The target was a bacterial PglD N-terminal domain-containing protein: MKKKVIIVGSGGLGREVYSWLTHEDSAYEPIGFISDDFSSLDKYDYPVKVIDSIANFKPIDNVSLIMAIMDPIGKKYVYDLLLSKGMVFDTFIHPTVVLGRNIIIGNGSVICPNCILTCDIQLGDGVFLNTATTLGHDVSIGDFSSLNGKVEVSGWVKISSVVTIGSRALILPKKKIGEGSTIGAGSVVVGNVKQNITVFGNPAKRI

The starting nanobody, numbered sequentially along its chain: QVQLQESGGGLVQPGGSLRLSCAASGTIISLSVMGWYRQAPGKERELVASINSGDETYYAESVEGRFTISRDNVKNTLYLQMNSLKPEDTAMYYCRDLRTRSWGQGTQVTVSS

The predicted pose of the binder on its target:
Amino acid sequence: MKKKVIIVGSGGLGREVYSWLTHEDSAYEPIGFISDDFSSLDKYDYPVKVIDSIANFKPIDNVSLIMAIMDPIGKKYVYDLLLSKGMVFDTFIHPTVVLGRNIIIGNGSVICPNCILTCDIQLGDGVFLNTATTLGHDVSIGDFSSLNGKVEVSGWVKISSVVTIGSRALILPKKKIGEGSTIGAGSVVVGNVKQNITVFGNPAKRI
Amino acid sequence: QVQLQESGGGLVQPGGSLRLSCAASGTIISLSVMGWYRQAPGKERELVASINSGDETYYAESVEGRFTISRDNVKNTLYLQMNSLKPEDTAMYYCRDLRTRSWGQGTQVTVSS
């Protein structure tokens, strides 16, 4: 029997997470979305709907949540709000993900198809890794950070909490990425990134 | 390793008050989501109150207006002030760190004449 889950967020990422959860051999059955936009699915063909707002949603016995909000700050707020109401978030790892030795992944994380996590890696709570992202050895990623698709994180990189990394960014070995920072898509990060700044380019520079 | 130690339970008459305490170690409660649960005999554990890192609070309808959750960030201690106690409040009360899913051992509250 498949475990019933509700997807938190109904935008493009929510719809993608629905597809990942409904793969042929999935242990999960998505039974609905919660979102502040009740009409967000109206123009699409989905067998489930937005069943409640995030603010009004109440726990359902034996139903867990899957996070599908991309923005780290908004994701953290919503995660803690729903926890405070007694709800439970599951971590979802797509079956195509390659996991090496000694991988620790916190609660409420989502690892999308074709990610490679090599070894000795620690991910916090609510971490999002979009499709085809690769993590080298000894990488750590703090709570609620979101990495987009095809990001390459080299070995010994330390990514802090609530960091956003755009698609196809490359982070060179041993770099530290500060809390609340943003790395623009396609950037090549050759030095440490301070907290709460945005960097972009090759080499990535503050903008 | 998260450790949560409840205290302050006991026997009290209807209409009375108790304050429960939960001393925490291995977690920083001001950065987490903390809650009090209770379990009456033969029933499931239920969330009665919670507080998040932004000091936003939640209360179950059955206790709202009578119970107050708070914390002392210096002592890393969570509190539940329970006023106007009723016999239906009789339960084992548990402290929980909802981020780590850790439970305390519980403290018994018995409300009877």

All structures and outcomes here came from comparing computed predictions, and none was measured.

The first candidate put threonine in place of the binder's Ser50, which hydrogen-bonded to the backbone of target Ser84, and histidine in place of Arg99, which formed salt bridges with target Asp80 and Asp143. The modelled interface deteriorated sharply. No reliable binding position emerged, and the two effects could not be separated.

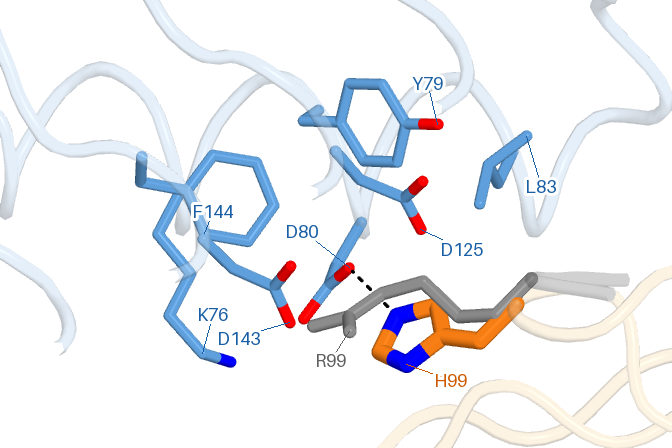
Histidine (orange) in place of Arg99 (gray), with target residues including Asp80 and Asp143 in blue. Here and below, any dashes link polar atoms that lie close in one sampled model; the description keeps to bonds found in a majority of the models.

Next came tyrosine in place of Arg99, a CDR3 residue that also touched target Leu83 and Phe144. This was predicted to weaken binding. The nanobody's placement was uncertain, but losing a positive charge beside the aspartates was a plausible cause.

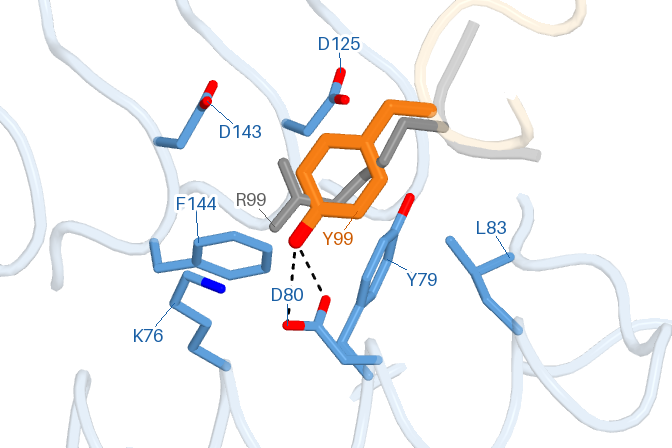
Tyrosine in place of Arg99, with target Asp80, Leu83, Asp143 and Phe144.

In CDR1, tyrosine went in place of Val33, which rested against Asp80, Leu83 and Ser84 on a target helix. Affinity was expected to fall steeply. No dependable contacts could be assigned; the ring may have been too large for the space.

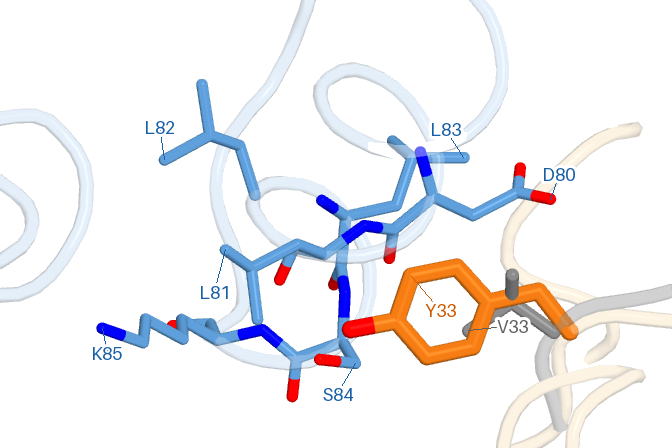
Tyrosine in place of Val33, overlaid on the earlier pose beside target Asp80, Leu83 and Ser84.

Leucine in place of Gly54, which had no stable target contact, was paired with methionine in place of Leu98, which touched target Leu83. The pair was predicted to strengthen binding, and this candidate replaced the starting design as the reference. Leu54 reached target Tyr77, while Met98 spanned Leu83 and Ser84. Both probably buried more surface, although neither could be credited alone.

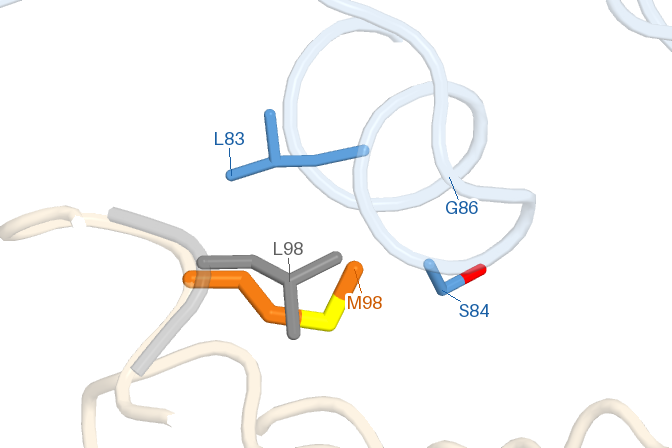
Methionine in place of Leu98, with target Leu83, Ser84 and Gly86.

On that reference, isoleucine was tried in place of Val33, still seated against target Asp80, Leu83 and Ser84. The candidate was predicted to bind far more weakly and had no well-defined position. That one extra carbon cost so much suggested a very snug site.

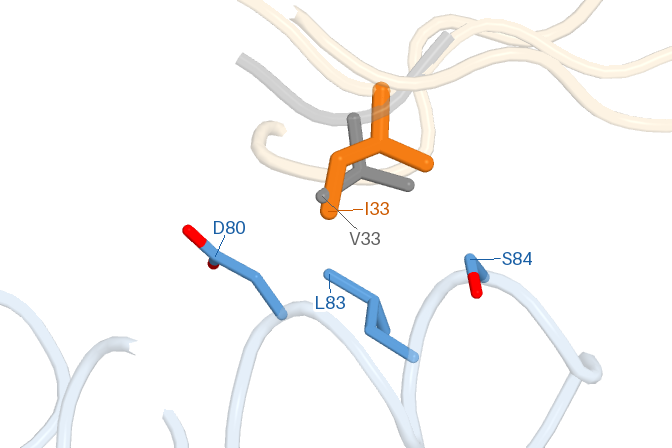
Isoleucine in place of Val33, with target Asp80, Leu83 and Ser84.

Another candidate had tyrosine in place of Ser53, which grazed target Lys76 and Asp80, and serine in place of Arg101, which hydrogen-bonded to the backbone of target Phe89 and touched Asn107. Predicted binding diminished greatly, leaving the complex ill-defined. Crowding at 53 or a lost hydrogen bond at 101 could have been responsible.

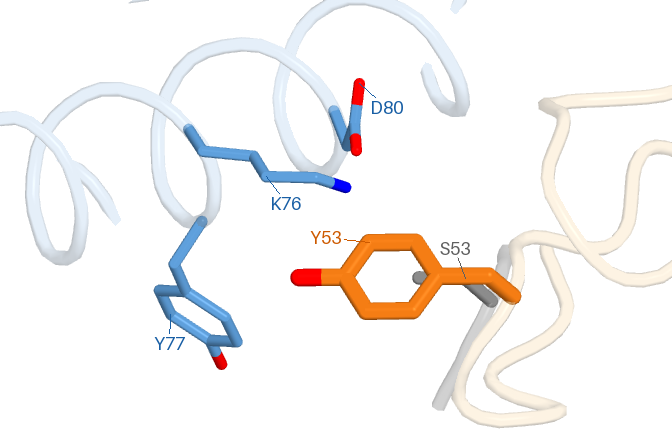
Tyrosine in place of Ser53, with target Lys76, Tyr77 and Asp80.

Tyrosine in place of Arg99 returned on this reference, where the arginine paired with both target aspartates and touched Tyr79, Leu83 and Phe144. The modelled interface deteriorated. Tyr99 lay against Leu83 and Phe144 and hydrogen-bonded to Asp80, but that neutral bond apparently could not make up for the salt bridges.

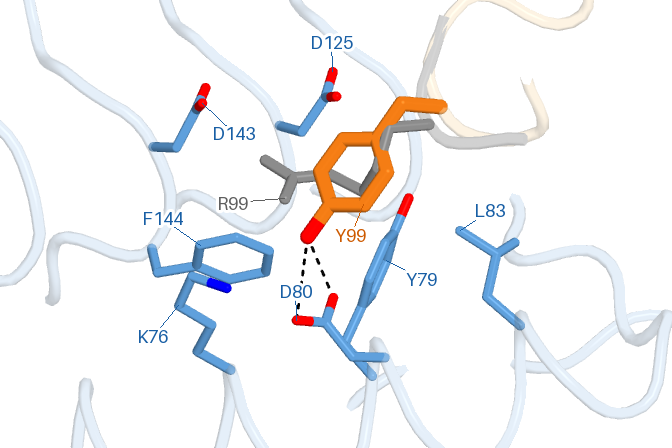
Tyrosine in place of Arg99, with target Tyr79, Asp80, Leu83 and Phe144.

Leucine in place of Arg99 and methionine in place of Arg101 changed the partners of the target's aspartates and Phe89 backbone, respectively. Together they were expected to reduce affinity severely. The geometry was unreliable, though neither hydrophobic side chain could have supplied arginine's charge or donated its hydrogen bonds.

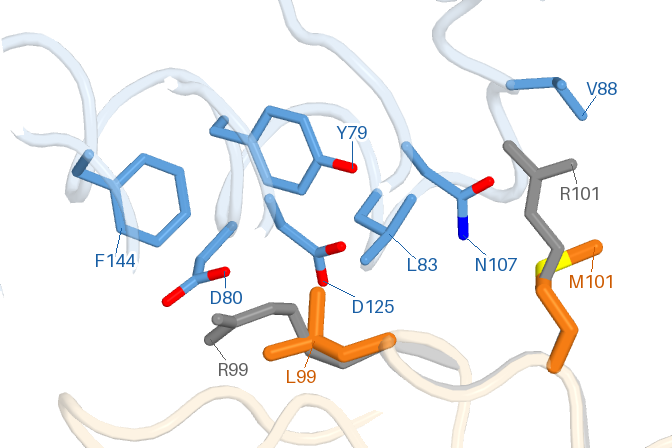
Leucine in place of Arg99 and methionine in place of Arg101, overlaid on the earlier pose with target Asp80, Leu83, Asn107 and Phe144.

Asparagine in place of Ser50 came with glutamate in place of Arg101; the original residues bonded to the target backbone at Ser84 and Phe89. Binding was predicted to be much weaker, with no settled arrangement. Asparagine may have been too long, or glutamate unsuited to a site that took a hydrogen-bond donor.

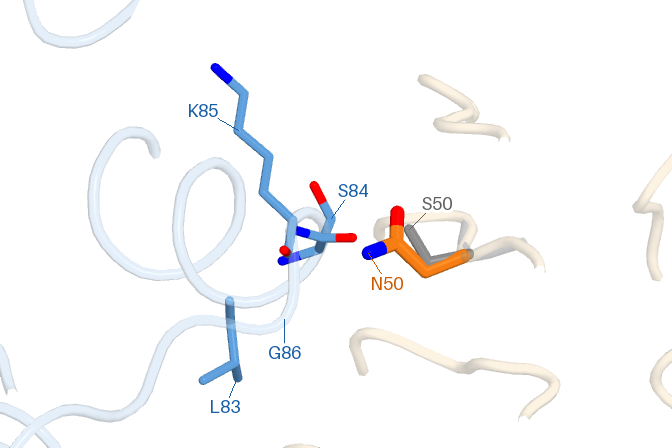
Asparagine in place of Ser50, overlaid on the earlier pose near target Ser84 and Lys85.

Leucine then went in place of Val33, which faced the target helix, and alanine in place of Arg101, which met target Phe89 and Asn107. The modelled interface deteriorated badly, and its contacts could not be trusted. Either extra bulk at 33 or lost reach at 101 might have explained it.

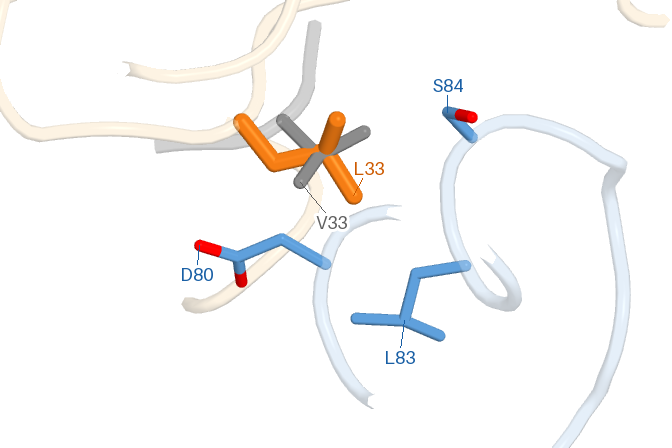
Leucine in place of Val33, with target Asp80, Leu83 and Ser84.

Histidine in place of Ser50 altered only the CDR2 residue bonded to the backbone of target Ser84. It was predicted to diminish binding markedly. The nanobody could not be placed with confidence, perhaps because a ring did not fit where a small hydroxyl had sat.

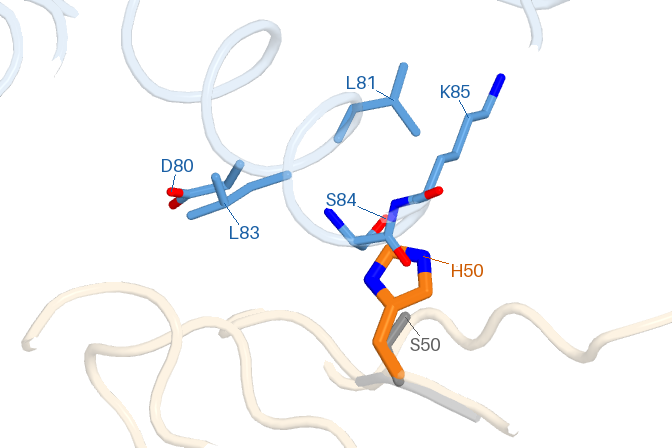
Histidine in place of Ser50, overlaid on the earlier pose near target Leu83, Ser84 and Lys85.

With glycine in place of Arg99, the partner of target Asp80, Asp143 and nearby hydrophobic residues, expected affinity dropped sharply. No convincing complex formed in the prediction, probably because both charge pairing and packing went with the side chain.

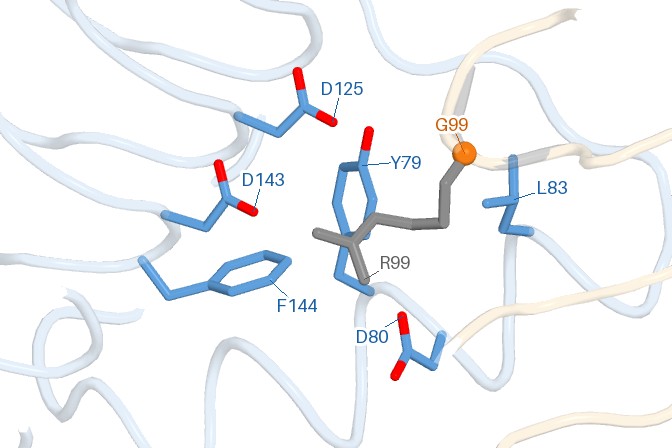
Glycine in place of Arg99, with target Asp80, Leu83, Asp143 and Phe144.

Threonine was tried in place of Asn52, a CDR2 residue without a consistent target contact. This candidate was predicted to bind much more tightly and became the reference, retaining Leu54 and Met98. Thr52 settled against target Asp80, where its compact, branched shape likely fitted the helix surface better than asparagine had.

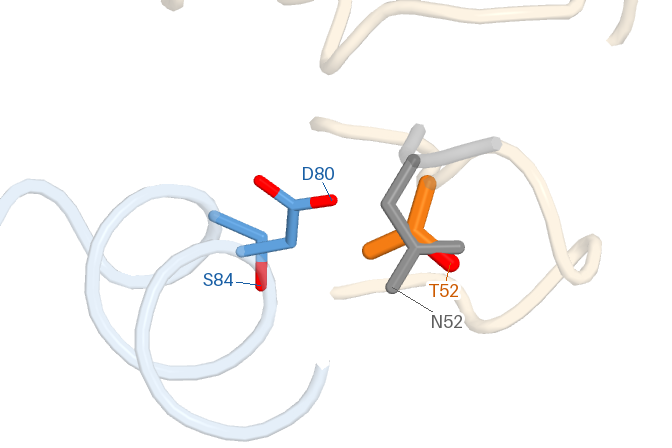
Threonine in place of Asn52, with target Asp80 and Ser84.

Tryptophan followed in place of Arg99, which now formed a salt bridge only with target Asp80, touched Leu83 and Phe144, and lay near the similarly charged Lys76. The replacement was predicted to weaken binding greatly. Trp99 contacted all of these residues and hydrogen-bonded to Asp80, again suggesting that aromatic packing was no substitute for the charge.

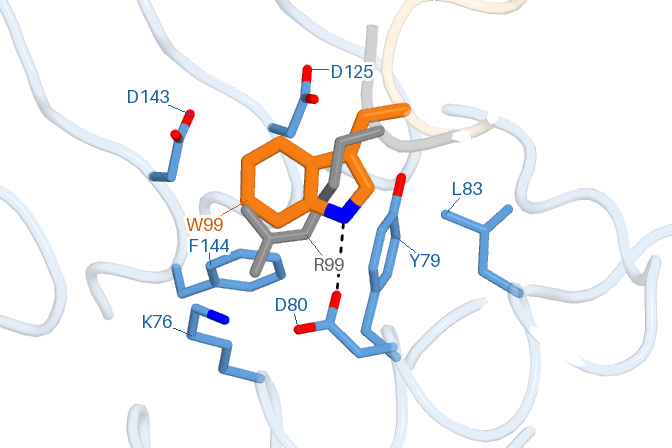
Tryptophan in place of Arg99, with target Lys76, Asp80, Leu83 and Phe144.

Isoleucine went in place of Thr52, the neighbour of target Asp80. This was expected to reduce affinity. Ile52 kept that contact and reached target Tyr77, but the binder's Met98 lost touch with target Leu83. The larger side chain may have shifted the nanobody, and it also lacked threonine's hydroxyl.

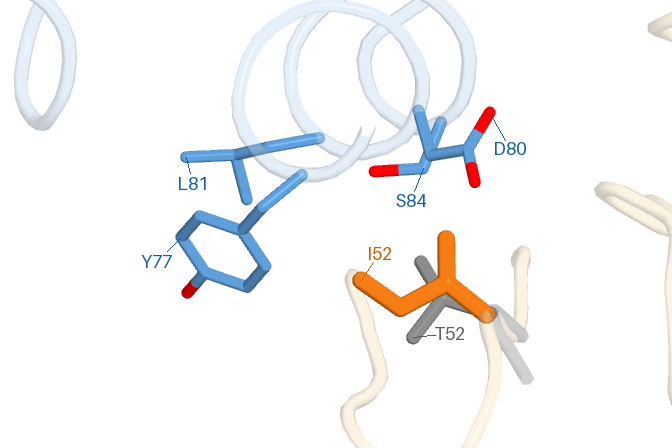
Isoleucine in place of Thr52, with target Tyr77, Asp80, Leu81 and Ser84.

The next candidate carried alanine in place of Ser50, the hydrogen-bond partner of target Ser84. The modelled interface deteriorated severely, and the binding position became uncertain. Since alanine added no bulk, the missing hydroxyl was the likely cause.

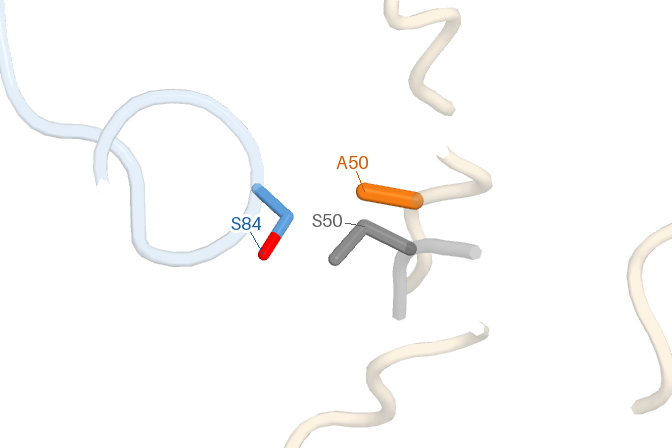
Alanine in place of Ser50, with target Ser84.

Serine was tested in place of Thr52, which leaned on target Asp80. Binding was predicted to weaken substantially. Ser52 only brushed Asp80 and Ser84, and the binder's Met98 lost its contact with target Ser84. The hydroxyl remained, so threonine's methyl group appeared important to the fit.

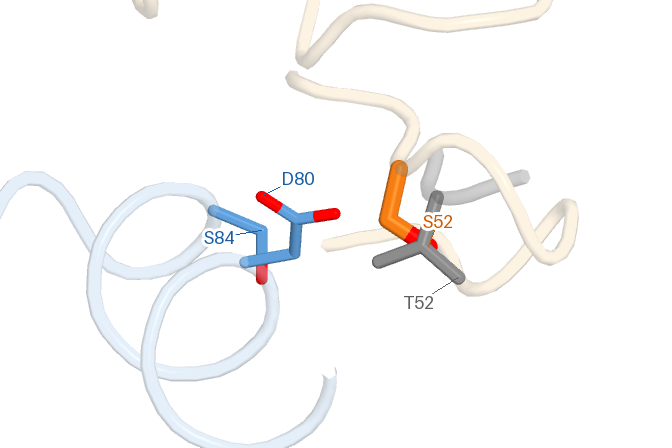
Serine in place of Thr52, with target Asp80 and Ser84.

Threonine in place of Ser50, which bonded to target Ser84, was combined with serine in place of Glu56, which touched and hydrogen-bonded to target Tyr77. The pair was predicted to diminish binding. Thr50 preserved the backbone bond, but Ser56 made no lasting contact, and Met98 came away from target Leu83 and Ser84. Those losses probably mattered, though neither replacement could be blamed alone.

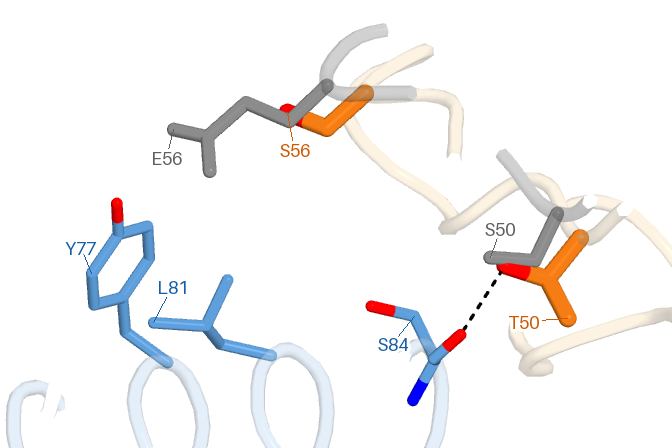
Threonine in place of Ser50 and serine in place of Glu56, with target Tyr77, Leu81 and Ser84.

The best design carried Thr52, Leu54 and Met98, had a confidently modelled interface, and was predicted to bind far more tightly than the start: QVQLQESGGGLVQPGGSLRLSCAASGTIISLSVMGWYRQAPGKERELVASITSLDETYYAESVEGRFTISRDNVKNTLYLQMNSLKPEDTAMYYCRDMRTRSWGQGTQVTVSS

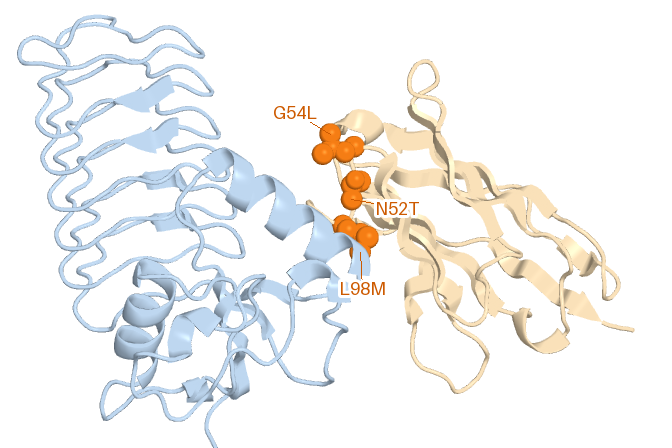
The final complex, with the target pale blue, the binder pale orange and side chains that differ from the start as orange spheres.

Overall, the predictions favored a close fit along the target helix from Tyr77 to Lys85, made by compact binder side chains: valine at 33, a small hydroxyl at 50 for the Ser84 backbone, and threonine at 52 against Asp80. They also favored arginine at 99, which combined a salt bridge to Asp80 with packing against Leu83 and Phe144.

Around that core, Leu54 and Met98 were favored as a pair, covering target Tyr77, Leu83 and Ser84. The binder's Glu56 and Arg101 hydrogen-bonded to target Tyr77 and the Phe89 backbone, respectively, but were never changed alone, while its Leu47 and Tyr58 met target Lys85 and went untested. The predictions argued against enlarging Val33, putting a ring at 50 or removing its hydroxyl, making Thr52 larger or smaller, and trading the charge at 99 for a neutral side chain.